The target was a DUF4115 domain-containing protein from Priestia, possibly a single domain of it. Its binding site combined strand residues with neighbouring loops, offering aromatic surfaces alongside charged side chains.

Target sequence: MTKALLIRKKKKKLKKKKTAKEKAEKEKAEKEKKDSGKQEYKEVQKTGRSATYALSGTDAFNLEVTSTQADTWLDVKNGKGNAFFSSILKKGETKEFDLTKETEARVNIGYSPGVELKVNGKAVDLPFDSSKQVRQVVTIQYQPAEAQ

Starting binder, a 94-residue miniprotein: MKKKFKFNEEDKDYWRLEFIYKKDVEIEVPEGYKLYKEEYEEDGKTYYRIMILVPASASEDEVFDVMDKIHDKHPEPVQSAMFPPKKVKKKKKQ

Predicted structure:
Amino acid sequence: MTKALLIRKKKKKLKKKKTAKEKAEKEKAEKEKKDSGKQEYKEVQKTGRSATYALSGTDAFNLEVTSTQADTWLDVKNGKGNAFFSSILKKGETKEFDLTKETEARVNIGYSPGVELKVNGKAVDLPFDSSKQVRQVVTIQYQPAEAQ
Amino acid sequence: MKKKFKFNEEDKDYWRLEFIYKKDVEIEVPEGYKLYKEEYEEDGKTYYRIMILVPASASEDEVFDVMDKIHDKHPEPVQSAMFPPKKVKKKKKQ
């Protein structure tokens, strides 16, 4: 049983409102959402079974975690230690996290063989060989494009 | 006919670490820990389930350190899992 249950997270649907003057705003928002392909995911540090990456060049931070071979412990916490998930991720399940408002996420994967990570829809490798590091910890430091 | 390993009610007050291997592995645990081991068959294959019970006083970091030590010695588990103690009764300061 998880100790903290965040009962309701609701993603706001964008209201569709057809106005004559929103053409330029809509095109910009849609392009920014589609054109996060300039993101950079760069290793910063790697020690033991833990690695830190820097994510930049994007205005979104979405993380997907899938376990393809077995159940695994998964916890995903921000830089303050607040957990978005702290439980078993079942074989074949994908959990998705919108971390855009966070500056750091720590991903603790208890059984890493077959675990796949995607950052903003793009697959990224685990830092270690899963046959040699069964548990892996991945920290992602997010520098949003609009940090200025 | 193999039944699942059945814990005593007291065992649920521990951190419970589960490791499943395709071969019999030797595991050593520190004082104060409990170790259970069982063999079972699934789909015609033999598996070995090892359960290590860690006192609830251990921190999460200590529990993962225990798991890491087991994995370092036996890097081929087909599954590993950690189950926190069931709700710990709070003790007021006295």

The binder's second helix faced target Trp73, Val134, Arg49, Arg135 and Lys77, while its fourth strand and adjoining loops met target Tyr111 and Trp73. Each variant made one or more replacements in the incumbent, the best design so far, and was compared with it. All structures and outcomes were computed, and nothing was measured in a laboratory.

## Variant 1: Phe64Leu

Binder Phe64, in the second helix, rested against target Trp73 and Arg135. Modelled in complex with the target, the Phe64Leu variant was seemingly a far weaker binder. No reliable pose emerged. Leucine is hydrophobic too, but it probably could not replace a broad ring lying against flat indole and guanidinium groups.

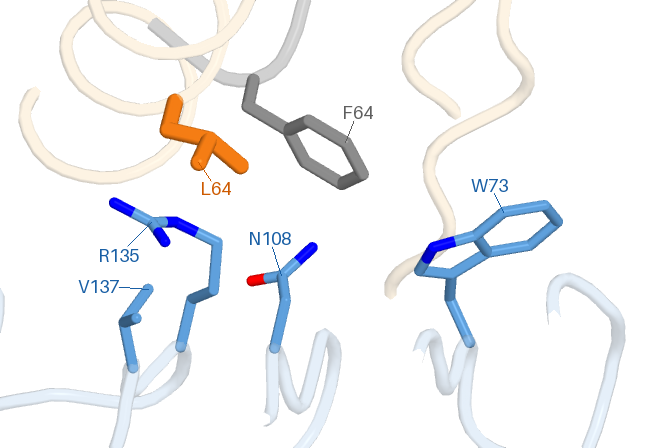
Phe64Leu near Trp73, Asn108, Arg135 and Val137, with the old side chain in gray, the new one in orange and target residues in blue. These views use one predicted model apiece and draw its polar contacts as dashes; a bond that most other predictions lack is treated as absent in the text.

## Variant 2: Phe64Glu

Phe64Glu put an acid in place of the same ring beside target Trp73 and Arg135. In this binder, it was predicted to reduce binding sharply. Again the complex could not be placed with confidence. Any attraction to the arginine apparently failed to make up for lost aromatic packing.

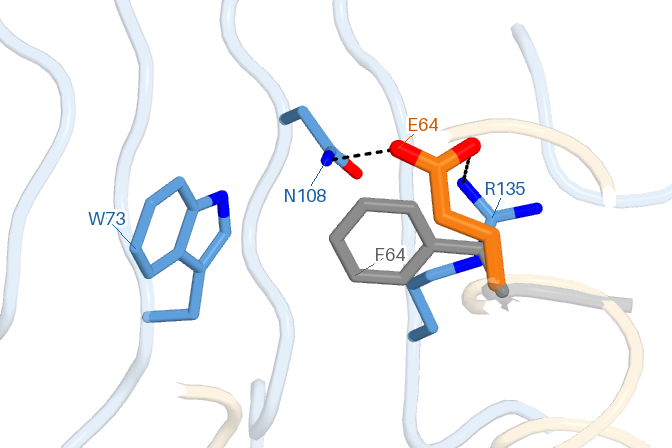
Phe64Glu with target Trp73, Asn108 and Arg135.

## Variant 3: Glu60Thr

Binder Glu60, one helical turn earlier, formed a salt bridge with target Lys77 but also lay near the like-charged Asp75. The Glu60Thr change was expected to hurt binding. Threonine held no lasting target contact, and binder Pro84 lost its packing on target Trp73. A short, branched side chain may have lacked the reach for this patch.

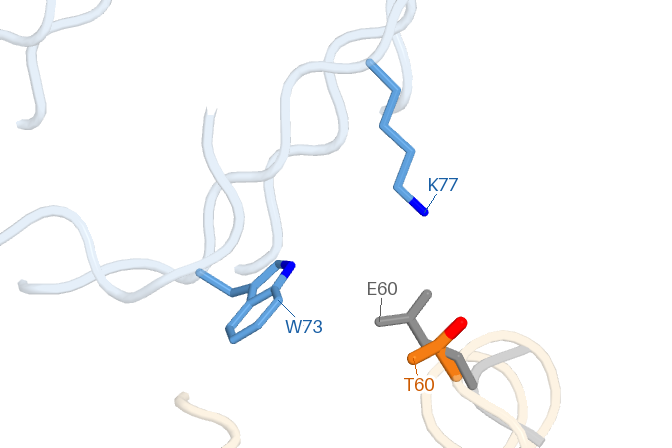
Glu60Thr with target Trp73 and Lys77.

## Variant 4: Asp72Ser

Asp72Ser replaced a helix residue that formed a salt bridge with target Arg49. Against the incumbent, the computed outcome was essentially flat for binding. Serine made no persistent contact, so the bridge seemed dispensable, perhaps because binder Asp68 also paired with that arginine.

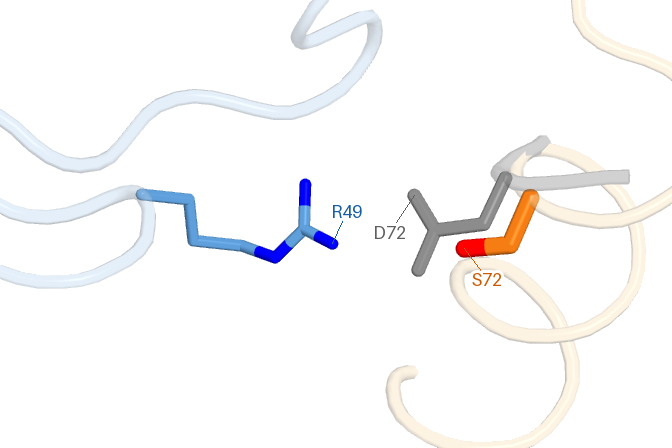
Asp72Ser with target Arg49.

## Variant 5: His71Val + Val78Lys

Binder His71, in the helix, packed against target Val134, and binder Val78, in the fourth strand, made a backbone hydrogen bond to target Tyr111. The modelled His71Val + Val78Lys variant appeared to be a much weaker binder. Val71 still met target Val134, whereas Lys78 only grazed target Ala70 and Tyr111. Losing the hydrogen bond was a plausible cause, though neither replacement was tested alone.

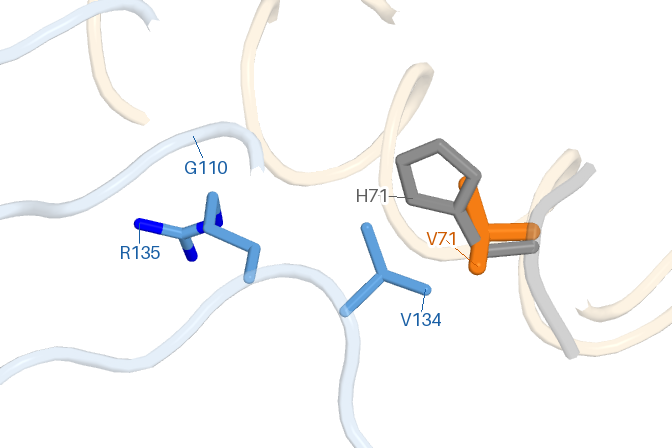
His71Val with target Gly110, Val134 and Arg135.

## Variant 6: Asp68Tyr

Binder Asp68, in the helix, lay against target Arg49 and formed salt bridges with both Arg49 and Arg135. Asp68Tyr was predicted to cut binding severely, and the variant had no dependable pose. A bulky, neutral ring probably made a poor substitute for a compact carboxylate shared by two positive charges.

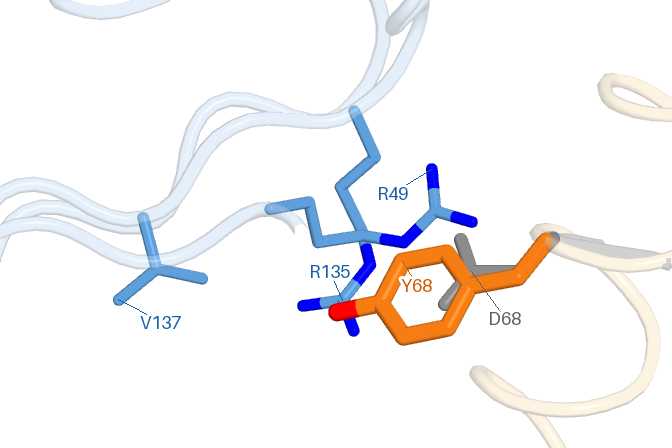
Asp68Tyr, laid onto the earlier design's pose, with target Arg49, Arg135 and Val137.

## Variant 7: Asp68Asn + Asp72Phe

Asp68Asn + Asp72Phe replaced both binder acids that paired with target Arg49, the first of which also reached Arg135. The change was computed to hurt binding badly, leaving the pose uncertain. Asparagine is close to aspartate in size, and position 72 had already tolerated losing its charge, so the charge at 68 was a likely factor. Harm from the added phenylalanine could not be excluded.

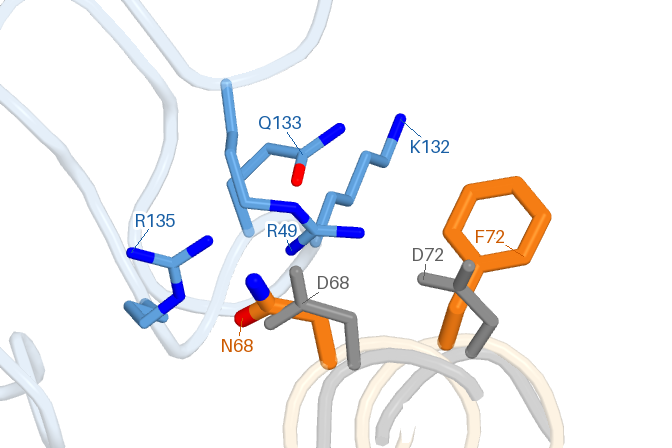
Asp68Asn + Asp72Phe, laid onto the earlier design's pose, with target Arg49, Lys132, Gln133 and Arg135.

## Variant 8: Pro75Ala

Binder Pro75, in the loop after the helix, only brushed target Ser131 and Val134. For Pro75Ala, the computed effect on binding was about nil. Alanine kept no regular contact with the target, suggesting that this peripheral position had contributed little.

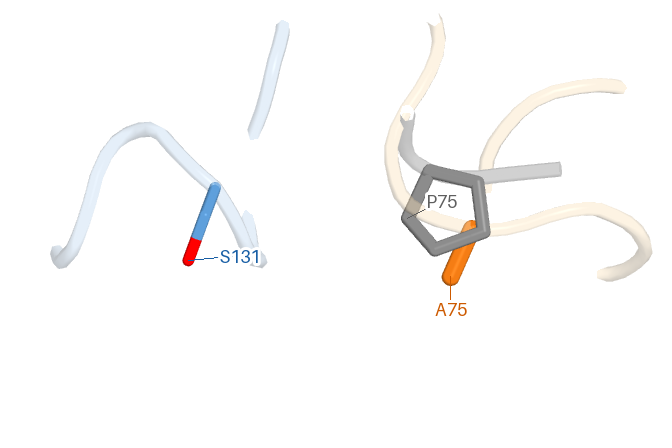
Pro75Ala with target Ser131.

## Variant 9: Glu60Arg

Glu60Arg reversed the charge of the binder residue beside target Asp75 and Lys77. In the modelled complex, the variant was seemingly no different as a binder. Arg60 sat near the like-charged Lys77, but it packed on target Trp73 and hydrogen-bonded to target Ser86. These gains may have offset the lost salt bridge. Set beside the threonine result, this suggested that reach mattered more than charge here.

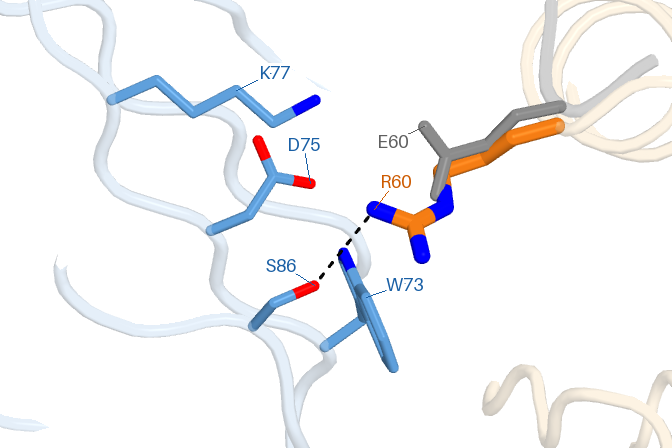
Glu60Arg with target Trp73, Asp75, Lys77 and Ser86.

## Variant 10: Met67Trp

Binder Met67, in the helix between Phe64 and His71, had no stable contact with the target. Met67Trp was predicted to boost binding, and the variant became the incumbent. Trp67 packed against target Gly110 and Arg135 and hydrogen-bonded to the Gly110 backbone. Glycine leaves room for a large ring, so the indole probably filled unused space.

Elsewhere, binder Trp15 gained packing on target Trp73, and binder Ser80 on target Tyr111. Binder Pro77 lost its backbone hydrogen bond to Tyr111 and its packing on target Val134.

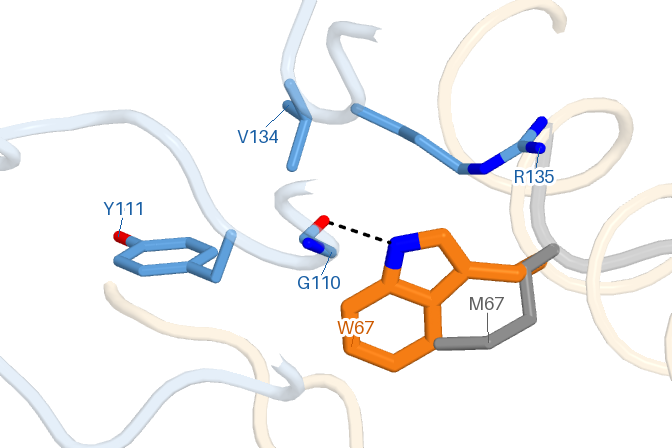
Met67Trp with target Gly110, Tyr111, Val134 and Arg135.

## Variant 11: Ser80Leu

Binder Ser80, in the fourth strand, now lay against target Tyr111. The Ser80Leu change was expected to do great harm to binding. Leucine touched both target Tyr111 and Val134, so the contacts alone did not explain the loss. Its bulk may have crowded a spot better suited to a small residue.

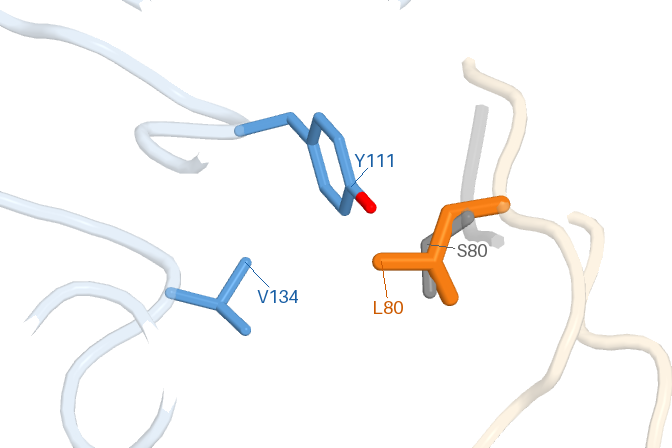
Ser80Leu with target Tyr111 and Val134.

## Variant 12: Ala81Leu

Ala81Leu enlarged the next strand residue, which had no consistent target contact. The computed outcome was positive for binding, and this variant took over as incumbent. Leu81 packed on target Asp71, Thr72 and Ile88, probably covering surface that alanine could not reach.

Binder Phe64 also gained contact with target Asn108, and binder Pro77 packed on target Tyr111 and recovered its hydrogen bond there. The Trp15 and Ser80 packing contacts disappeared, and binder Glu60 was no longer close to target Asp75.

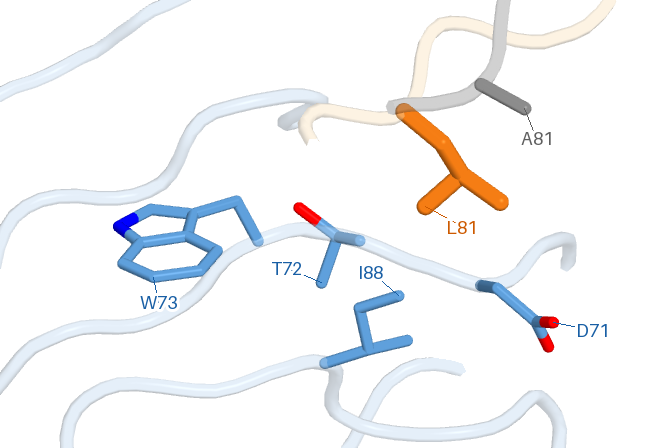
Ala81Leu with target Asp71, Thr72, Trp73 and Ile88.

## Variant 13: His71Val + Ser80Ala

Binder His71 rested on target Val134, while binder Ser80 lightly touched target Asp71 and Tyr111. As modelled, the His71Val + Ser80Ala variant was seemingly a stronger binder, and it became the incumbent. Val71 kept the Val134 contact, and Ala80 skimmed target Tyr111 and Val134.

Binder Trp67 lost its hydrogen bond, Phe64 its contact with target Asn108, and Pro77 its packing on target Tyr111, while Glu60 again neared target Asp75. These shifts offered no clear explanation, and neither replacement could take the credit alone. Valine's tolerance here did make Val78Lys the likelier cause of the loss in variant 5.

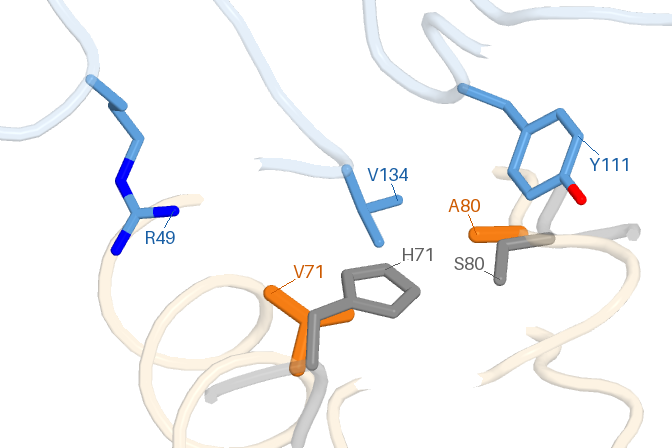
His71Val + Ser80Ala with target Arg49, Tyr111 and Val134.

## Variant 14: Leu81Ile

Binder Leu81 lay against target Asp71, Thr72 and Ile88. Leu81Ile was predicted to leave binding about the same, so leucine stayed. Isoleucine met the same three residues, suggesting that hydrophobic bulk mattered more than branching. Binder Trp67 regained its hydrogen bond and reached target Trp73, and Pro77 packed on target Tyr111, without evident benefit.

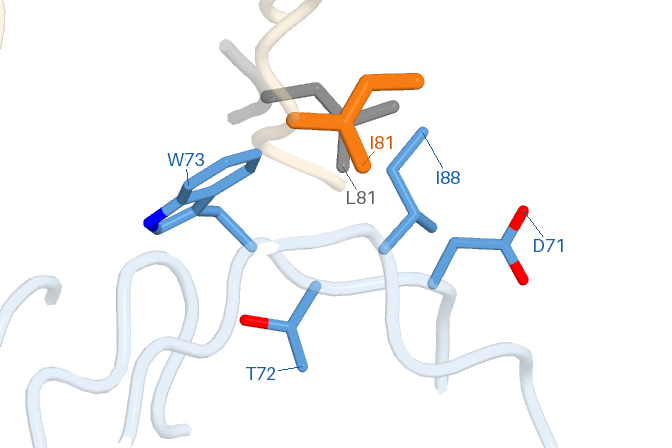
Leu81Ile with target Asp71, Thr72, Trp73 and Ile88.

## Variant 15: Asp68Tyr

Asp68Tyr was tried again in the current incumbent, where binder Asp68 still bridged target Arg49 and Arg135. The change was computed to hurt binding greatly, and once more no trustworthy pose was found. The packing added elsewhere apparently could not compensate for replacing this acid.

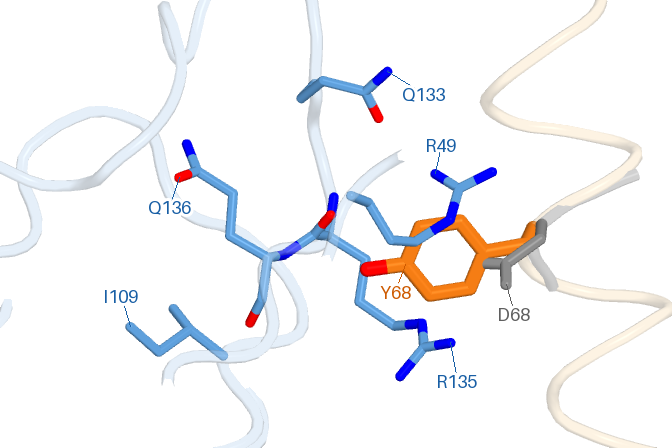
Asp68Tyr, laid onto the earlier design's pose, with target Arg49, Ile109, Gln133, Arg135 and Gln136.

## Variant 16: Met82Gln

Binder Met82, in the fourth strand, packed against target Trp73. Relative to the incumbent, the computed outcome of Met82Gln was negative for binding. Glutamine still touched the tryptophan, but its polar amide was probably a poorer partner than methionine's thioether. Binder Gln79 also lost a hydrogen bond to the backbone of target Asp71, although Trp67 regained its bond to target Gly110.

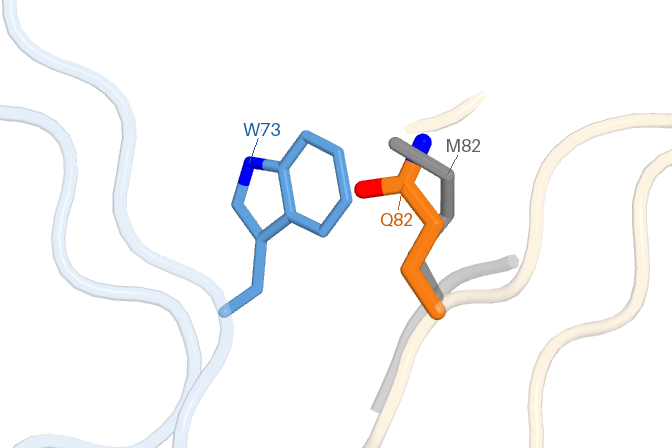
Met82Gln with target Trp73.

## Variant 17: Glu60Gln + Trp67Phe

Binder Glu60 paired with target Lys77 near Asp75, and binder Trp67 lay on target Gly110 and Arg135. The modelled Glu60Gln + Trp67Phe variant looked about equal to the incumbent as a binder and was not kept. Gln60 hydrogen-bonded to target Asp75, and Phe67 retained both packing partners, though binder Leu81 lost touch with target Ile88. Ring packing therefore seemed more important at 67 than the indole's hydrogen bond.

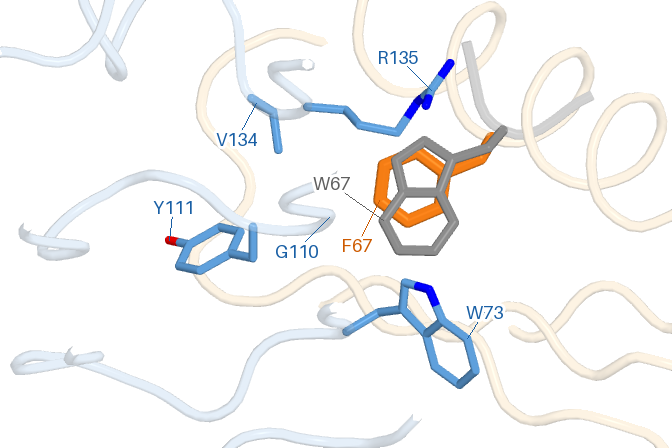
Trp67Phe with target Trp73, Gly110, Tyr111, Val134 and Arg135.

## Variant 18: Glu60Gln

Glu60Gln alone neutralized the binder acid beside target Lys77 and Asp75. It was not predicted to alter binding appreciably, and the incumbent remained. Glutamine again hydrogen-bonded to Asp75, probably trading one attraction and one repulsion for a neutral contact of similar net worth. This also made it unlikely that large opposing effects had cancelled in variant 17.

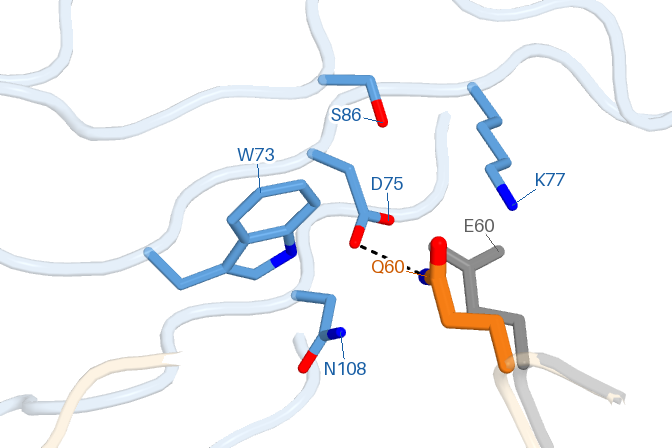
Glu60Gln with target Trp73, Asp75, Lys77, Ser86 and Asn108.

## The resulting design

The best design was variant 13, carrying Met67Trp + His71Val + Ser80Ala + Ala81Leu. It was predicted to bind far better than the starting design, with a confidently modelled interface.

Final sequence: MKKKFKFNEEDKDYWRLEFIYKKDVEIEVPEGYKLYKEEYEEDGKTYYRIMILVPASASEDEVFDVWDKIVDKHPEPVQALMFPPKKVKKKKKQ

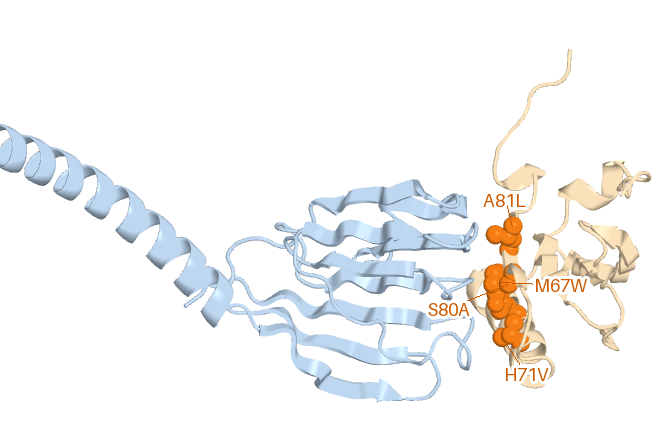
The whole final complex, with the target in pale blue, the binder in pale orange and side chains that differ from the start as orange spheres.

## What this target wants from a binder

On the binder's helix, the predictions favored phenylalanine at 64 against target Trp73 and Arg135, aspartate at 68 between target Arg49 and Arg135, and an aromatic ring at 67 over target Gly110. Valine at 71 was compatible with target Val134. Position 60 accepted long polar side chains of either charge or none, while 72 and the loop position 75 tolerated small replacements.

Along the binder's strand, they favored a small residue at 80, leucine or isoleucine at 81 against target Asp71, Thr72 and Ile88, and methionine at 82 on target Trp73. Hydrogen bonds from the backbone of binder Pro77 and Val78 to target Tyr111, and from binder Gln79 to the backbone of target Asp71, completed this edge, together with Phe83 on target Ile88 and Pro84 on target Trp73.

The predictions argued against giving up the ring at 64 or the acid at 68, and against threonine at 60, bulk at 80, a polar amide at 82 and, less certainly, lysine at 78.